# Mutational analysis of a minibinder against a phage LT_GEWL domain protein

The target was an LT_GEWL domain containing protein from an uncultured Caudovirales phage.

Target sequence: MRKTSTVLMGLVALFSLTSTLYAQDIPELVTKKATEYKIPVAFAQALIMTESNYKPHARGARGEYGLGQINCNTAKKIGFKQSCDRLLDPETNLEYSFKYLRMALDKSNNDLCGAATLYSTSVDRTPGKSSYCRLVLKRMI

Starting binder sequence: NGNEKVSEEEAKSYARYLRDKLKLSKKQMKLLEKALKKMAKMFSKDQVHMLVYAMSRLTAEQLEKVLKAFLSQ

Co-folded model of the target and the binder:
């Protein structure tokens, strides 16, 4: 068997099959998890678009992780107990990113701009307006 | 646009993620690190992200077979 040709075909087939099955699963997972945390779906979608452009293995310049670009220390403060790199897993990331977003919404009395501002800074702060919240809300449909 | 490349630190982070998720042996981890370094040179950042996603859906044994085949060319 010619290994070079077989490897290239194998990678292409693996990428195509997996992309077909899972390229559509990320938006569905975002919707499912947002619903579980009682987050308005359009708001969750806009936030994930803003944070990672729906790229589940994205790394931020300051060490943020995955779909929600959550800081590992933030995730640990709210119950995350695995290694930080596990936050690259789509379901694990949304579990903690949306848990944190729900906390921000609770503190902001469900004001979306206030919650987005807290998500980008810290739920320990006072809700308010920010350029970040305007960016997120602009992406809502 | 897809001409951005994965940095060495990002590749190490992807390797650790796959190691922990798939419970890779030390030998399997060495194969993965070598393969990701090669993939980072061959593919754009977006393509590497999709490959990491695909690899995360394999068993450790399946991943080892794919990595050995990839590295043998």
């Amino acid at each position: 068997m010619r290994k070079t040709s077989t490897v290239l075909m194998g990678l292409v087939a693996l990428f195509s099959l997996t992309s077909t099955l899972y390229a559509q699963d990320i938006p569905e997972l975002v919707t499912k998890k947002a619903t579980e945390y009682k987050i308005p779906v359009a708001f969750a979608q806009a936030l994930i678009m803003t944070e990672s452009n729906y790229k589940p293995h994205a790394r931020g310049a300051r060490g943020e992780y995955g779909l929600g670009q959550i800081n590992c220390n933030t995730a640990k403060k709210i119950g995350f107990k695995q290694s930080c790199d596990r936050l690259l897993d789509p379901e694990t990331n949304l579990e903690y990113s949306f848990k944190y977003l729900r906390m921000a919404l609770d503190k902001s009395n469900n004001d979306l701009c206030g919650a987005a501002t807290l998500y980008s800074t810290s739920v320990d702060r006072t809700p308010g307006k920010s350029s970040y919240c305007r960016l997120v809300l602009k992406r809502m449909i | 646009n897809g001409n951005e490349k994965v940095s060495e630190e990002e590749a190490k982070s992807y390797a650790r993620y796959l190691r922990d998720k798939l419970k890779l042996s030390k030998k399997q981890m060495k194969l993965l690190e070598k393969a990701l370094k090669k993939m980072a040179k061959m593919f754009s950042k977006d393509q590497v992200h999709m490959l990491v996603y695909a690899m995360s859906r394999l068993t450790a044994e399946q991943l080892e077979k794919v990595l050995k085949a990839f590295l043998s060319q």

All structures and binding outcomes described here were computed, and none was measured in an experiment.

## Trial 1: V52K

V52K improved the modelled interface and was carried into the parent sequence. Like the valine, the lysine in binder helix 3 rested against target H57, presumably through its long aliphatic stem. Elsewhere, binder Y17 gained a hydrogen bond to target D89, and binder H49 met target K55. Binder Y14 lost its hydrogen bond to the target H57 backbone and its contact with L88, and binder K21 lost its salt bridge to target D89. These mixed changes offered no single explanation for the gain.

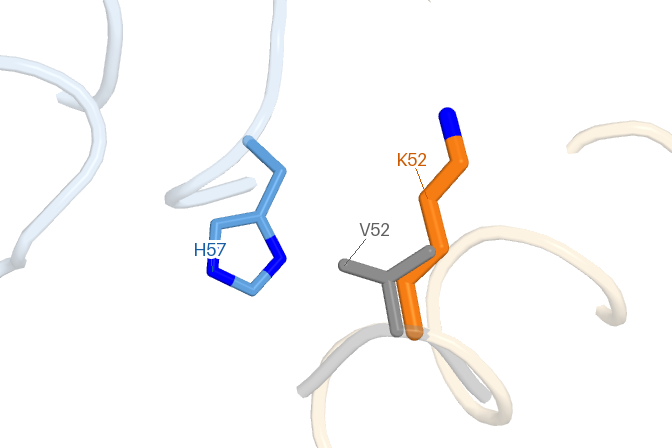
V52K beside target H57, with the old side chain in gray, the new one in orange and target residues in blue. Only one of the repeated predictions is pictured each time, with dashes for its possible hydrogen bonds; some don't hold up in repeat predictions, and the text doesn't count them.

## Trial 2: S13D/R57L

S13D/R57L scored far below the parent sequence, and the variant could not be placed reliably on the target. Binder S13 had hydrogen-bonded to target R59 and D85, while binder R57 had formed a salt bridge with target D25. Aspartate may have been repelled by D85, and leucine cannot pair with an acid, but the two effects were not separated.

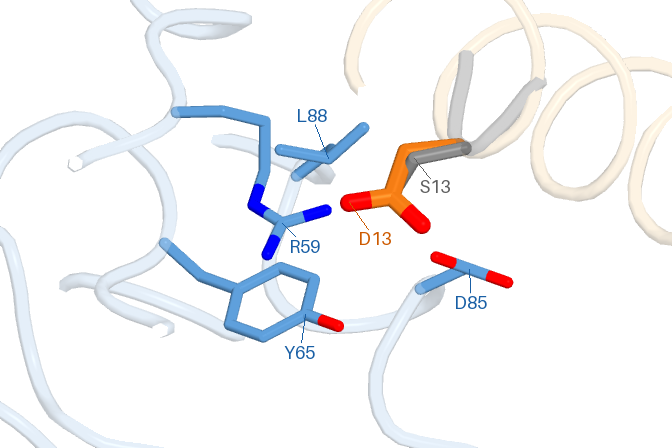
S13D overlaid on the parent pose, with target R59, Y65, D85 and L88.

## Trial 3: L51I

L51I gave a much poorer predicted binder. Binder L51, in helix 3, had lain against target F15, whereas the variant had no dependable binding mode. Isoleucine is the same size but branches closer to the backbone, which suggested that shape mattered here as well as hydrophobicity.

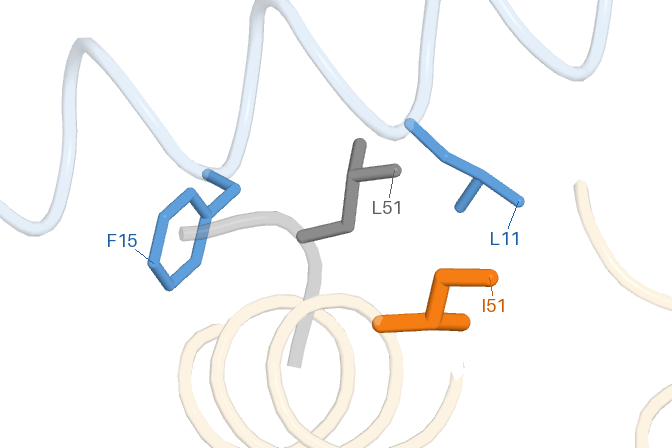
L51I with target L11 and F15.

## Trial 4: L51A

L51A was computed to be strongly unfavorable, and the binder's placement was again uncertain. Alanine suits a helix, but its methyl group was probably too short to replace the leucine against the ring of target F15.

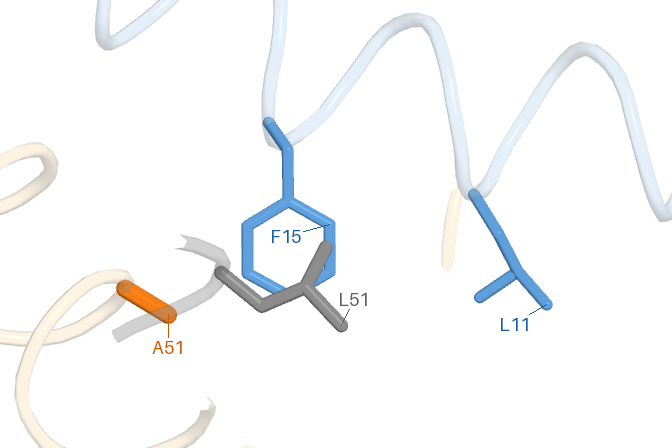
L51A with target L11 and F15.

## Trial 5: M42L

With M42L, the modelled interface deteriorated sharply, leaving no well-defined complex. Binder M42, in helix 2, had made no persistent contact with the target, so the contacts did not explain the result.

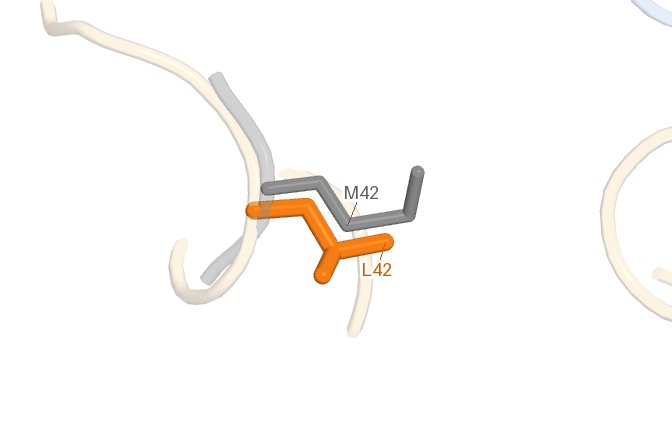
M42L overlaid on the parent pose, with no target residue near enough to draw.

## Trial 6: S13Y/Y17R/F43M

The S13Y/Y17R/F43M variant was expected to be a much weaker binder and lacked a reliable pose. In helix 1, binder Y17 had lain among target H57, D85, R86 and L88 and hydrogen-bonded to D89. Binder F43, in a loop, had touched target L11. Arginine may have been repelled by target R86, and tyrosine may have been too bulky for the site where binder S13 bonded to target R59 and D85. No mutation could be blamed individually.

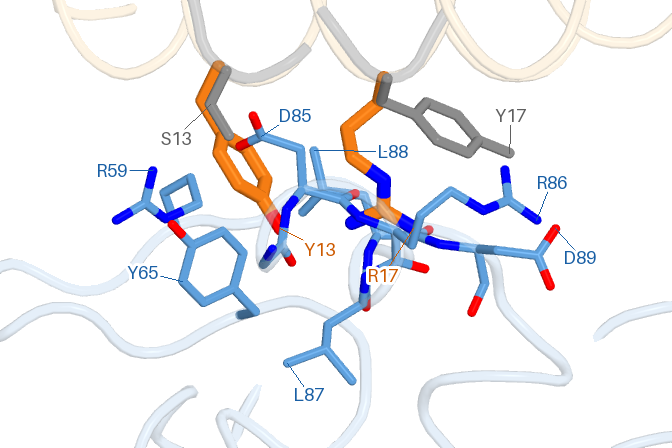
Y17R and S13Y overlaid on the parent pose, with target residues including R59, D85, R86, L88 and D89.

## Trial 7: S13Q/K52R/A54K

S13Q/K52R/A54K scored far below the parent sequence, with no trustworthy bound arrangement. Each mutation enlarged a contacting binder residue: S13 at target R59 and D85, K52 at target H57, and A54 at target L14 and T18. Forcing a long, charged lysine into the alanine's largely nonpolar site was one plausible cause, although it was not tested alone.

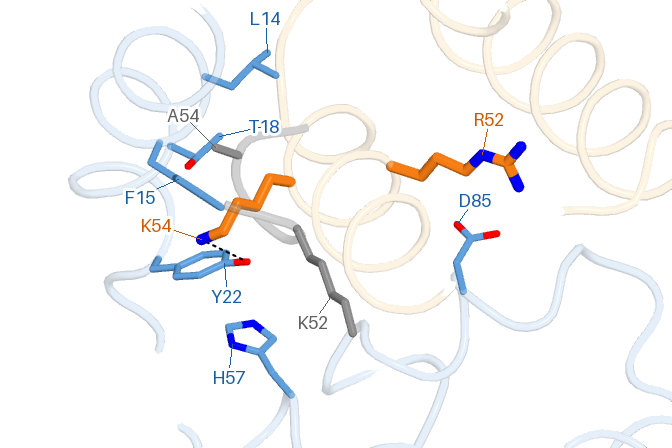
A54K and K52R with target residues including L14, T18 and H57.

## Trial 8: A15M/A35V/M50K

A15M/A35V/M50K produced a better predicted binder, which became the parent sequence. Binder positions 15 and 35, in helices 1 and 2, had no lasting target contact before or after mutation. In helix 3, binder M50 had touched target F15, T18, S19 and Y22, and the lysine retained only T18 and Y22. Its stem could plausibly cover the tyrosine ring while leaving the charge in solvent.

Binder V6 also reached target A61, and binder Q73 reached target L11. Against these gains, binder R16 approached the like-charged target R59, and binder Y53 and A54 lost contact with target T18 and L14, respectively. The benefit could not be assigned to any one mutation.

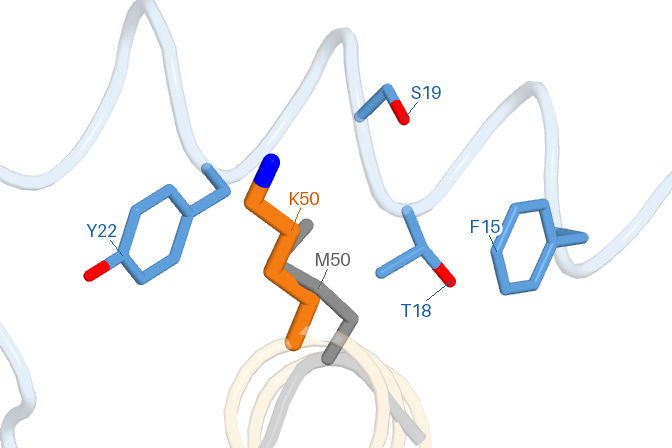
M50K with target F15, T18, S19 and Y22.

## Trial 9: Y14H/D46Y/Y53A

The modelled interface deteriorated severely with Y14H/D46Y/Y53A, and no convincing pose remained. Binder Y53 had nestled among target L21, Y22, I26 and P56 and hydrogen-bonded to D25, a role that alanine was unlikely to fill. The accompanying mutations may also have contributed, since binder Y14 had leaned on target H57 and binder D46 had formed a salt bridge with target K55.

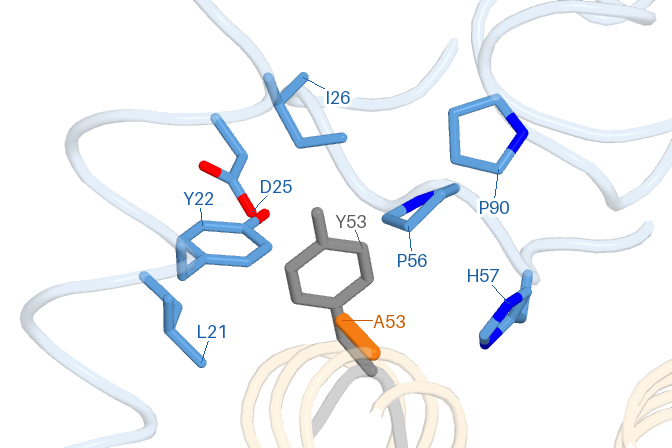
Y53A overlaid on the parent pose, with target residues including L21, Y22, D25, I26 and P56.

## Trial 10: L51A

L51A, repeated on the updated parent sequence, scored far below it. This time the new contacts could be examined: the alanine only grazed target L11, and the leucine's contact with target F15 was gone. Binder V6 and H49 also parted from target A61 and A58, respectively, and the salt bridge from binder D46 to target K55 broke. This supported the inference that L51 helped to seat the whole binder.

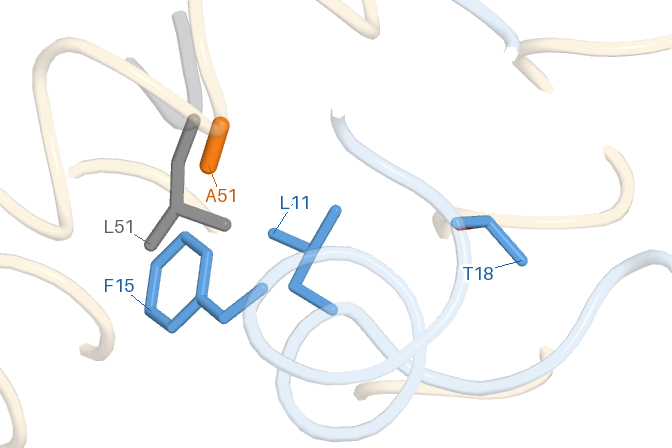
L51A with target L11, F15 and T18.

## Trial 11: S13E/Y53E/R57K

S13E/Y53E/R57K was computed to be highly unfavorable, and its binding mode was unresolved. In the parent geometry, binder E13 would face target D85 and binder E53 would face target D25, so both glutamates may have traded hydrogen bonds for repulsion. Y53E also removed an extensively packed ring. R57K preserved the charge that had paired with target D25, but its own effect was unknown.

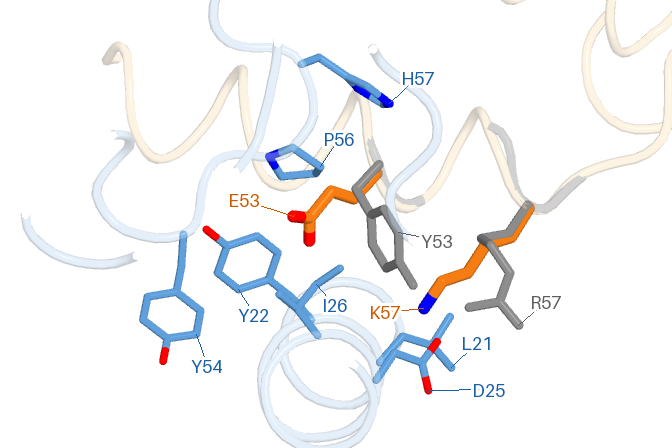
Y53E and R57K overlaid on the parent pose, with target residues including L21, Y22, D25 and I26.

## Trial 12: Y14N/Y17F/Y53F

Y14N/Y17F/Y53F yielded a far poorer predicted binder with no reliable placement. The phenylalanines kept the rings but lacked the hydroxyls that had linked binder Y17 to target D89 and binder Y53 to target D25. Those hydrogen bonds may have mattered, although Y14N simultaneously took an aromatic partner away from target H57.

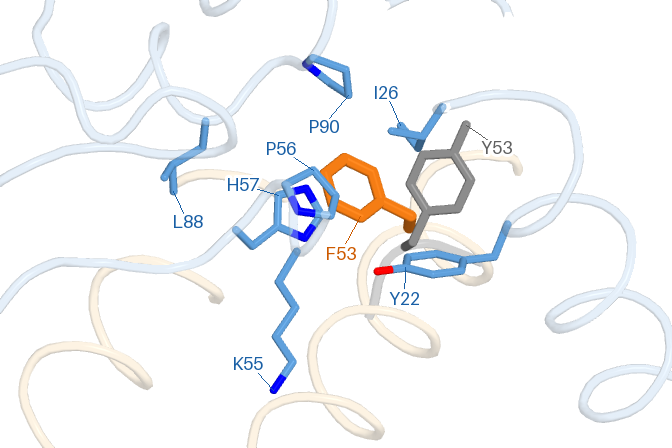
Y53F overlaid on the parent pose, with target residues including Y22, I26, P56 and P90.

## Trial 13: G2A

The G2A variant was expected to bind much more weakly than the parent sequence, and its position on the target was uncertain. Binder G2, at the start of helix 1, had no stable target contact to account for this. Such sensitivity to one added methyl group suggested that the prediction itself was fragile.

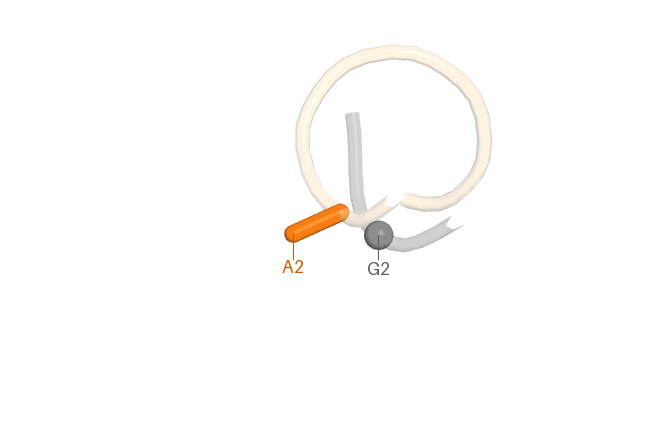
G2A overlaid on the parent pose, with no target residue close enough to show.

## Trial 14: E10Y/Y14F/Y17R

E10Y/Y14F/Y17R scored far below the parent sequence and gave no dependable complex. Binder E10 had rested on target A58 and R59, where its negative charge probably suited the arginine. Y14F kept a ring available for target H57, whereas Y17R removed the tyrosine that had covered target L88 and bonded to D89. Both variants containing Y17R fared badly, but neither isolated it.

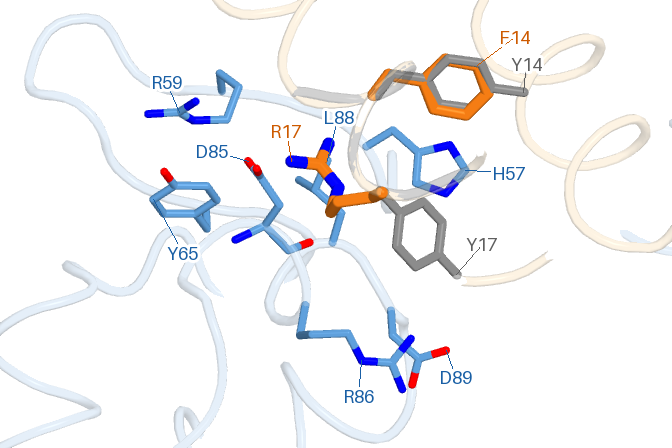
Y17R and Y14F overlaid on the parent pose, with target residues including H57, D85, R86, L88 and D89.

## Trial 15: K26D/H49M

K26D/H49M was computed to be favorable, and both mutations entered the parent sequence. Binder H49, in helix 3, had touched target K55 and A58, whereas the methionine lay against target Y22, K55 and P56. A flexible, nonpolar side chain plausibly fitted the tyrosine and proline rings better. Binder E10 picked up a contact with target H57 and binder K52 regained its own, while the salt bridge between binder D46 and target K55 disappeared. Binder position 26, in helix 2, remained without steady target contact, though an indirect contribution could not be excluded.

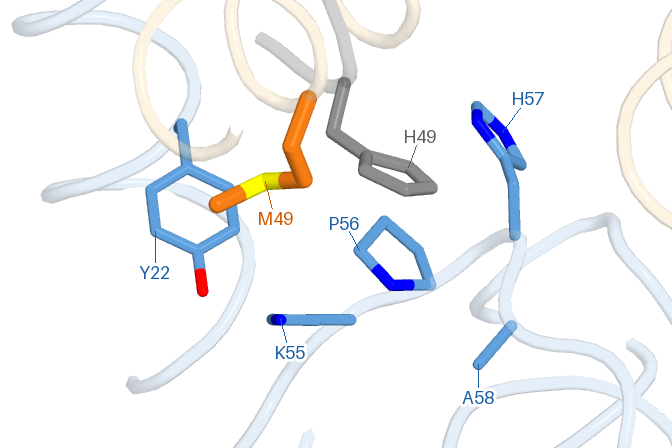
H49M with target Y22, K55, P56, H57 and A58.

## Trial 16: E10R/K50R

With E10R/K50R, the modelled interface deteriorated greatly and the pose became unreliable. Binder E10 had contacted target H57, A58 and R59, so reversing its charge may have introduced repulsion from R59. K50R kept its charge but brought a broader end group toward target Y22, and its share of the loss was undetermined.

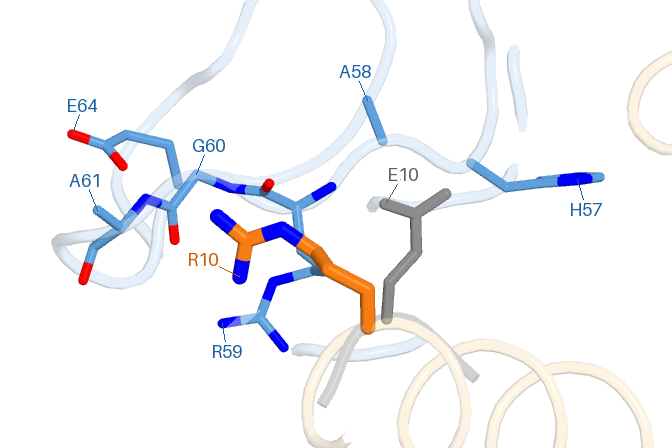
E10R overlaid on the parent pose, with target residues including H57, A58 and R59.

## Final design: A15M/K26D/A35V/H49M/M50K/K52 lineage

The best design came from trial 15 and combined V52K, A15M/A35V/M50K and K26D/H49M. It scored far above the starting binder, and its interface was predicted with confidence.

Final binder sequence: NGNEKVSEEEAKSYMRYLRDKLKLSDKQMKLLEKVLKKMAKMFSKDQVMKLKYAMSRLTAEQLEKVLKAFLSQ

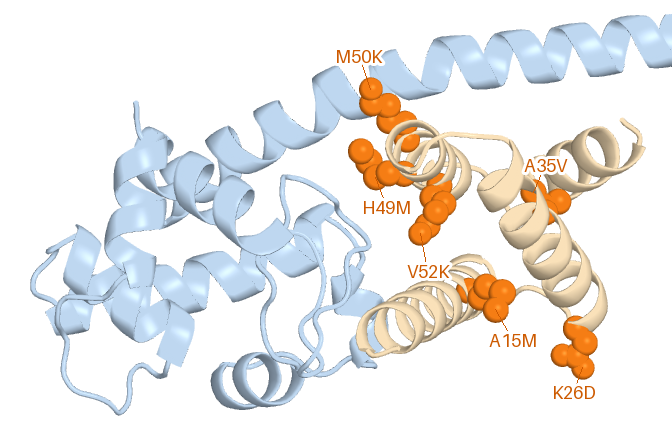
The final complex, with the target in pale blue, the binder in pale orange and side chains that differ from the start as orange spheres.

The predictions favored a mostly polar face on binder helix 1, with acidic E9 and E10 beside target R59, a small S13 hydrogen-bonding to target R59 and D85, and R16 paired with target D85. Binder Y14 supplied a ring against target H57, and binder Y17 combined packing near target L88 with a hydrogen bond to D89.

On binder helix 3, they favored leucine at 51 against target F15, a small A54 against target T18, and tyrosine at 53 among target L21, Y22 and I26, with binder Y53 and R57 both engaging target D25. Long, flexible side chains were accommodated nearby: binder M49 and K50 at target Y22, and binder K52 at target H57.

The clearest interface changes to avoid were shortening binder L51 or altering its branching. Combined mutations also argued against acids facing target D25 or D85, arginine facing target R59 or R86, larger residues at binder 13 or 54, and loss of the interface tyrosines. These preferences were more tentative, because the mutations were not isolated and even small changes away from the interface could disrupt the predicted complex.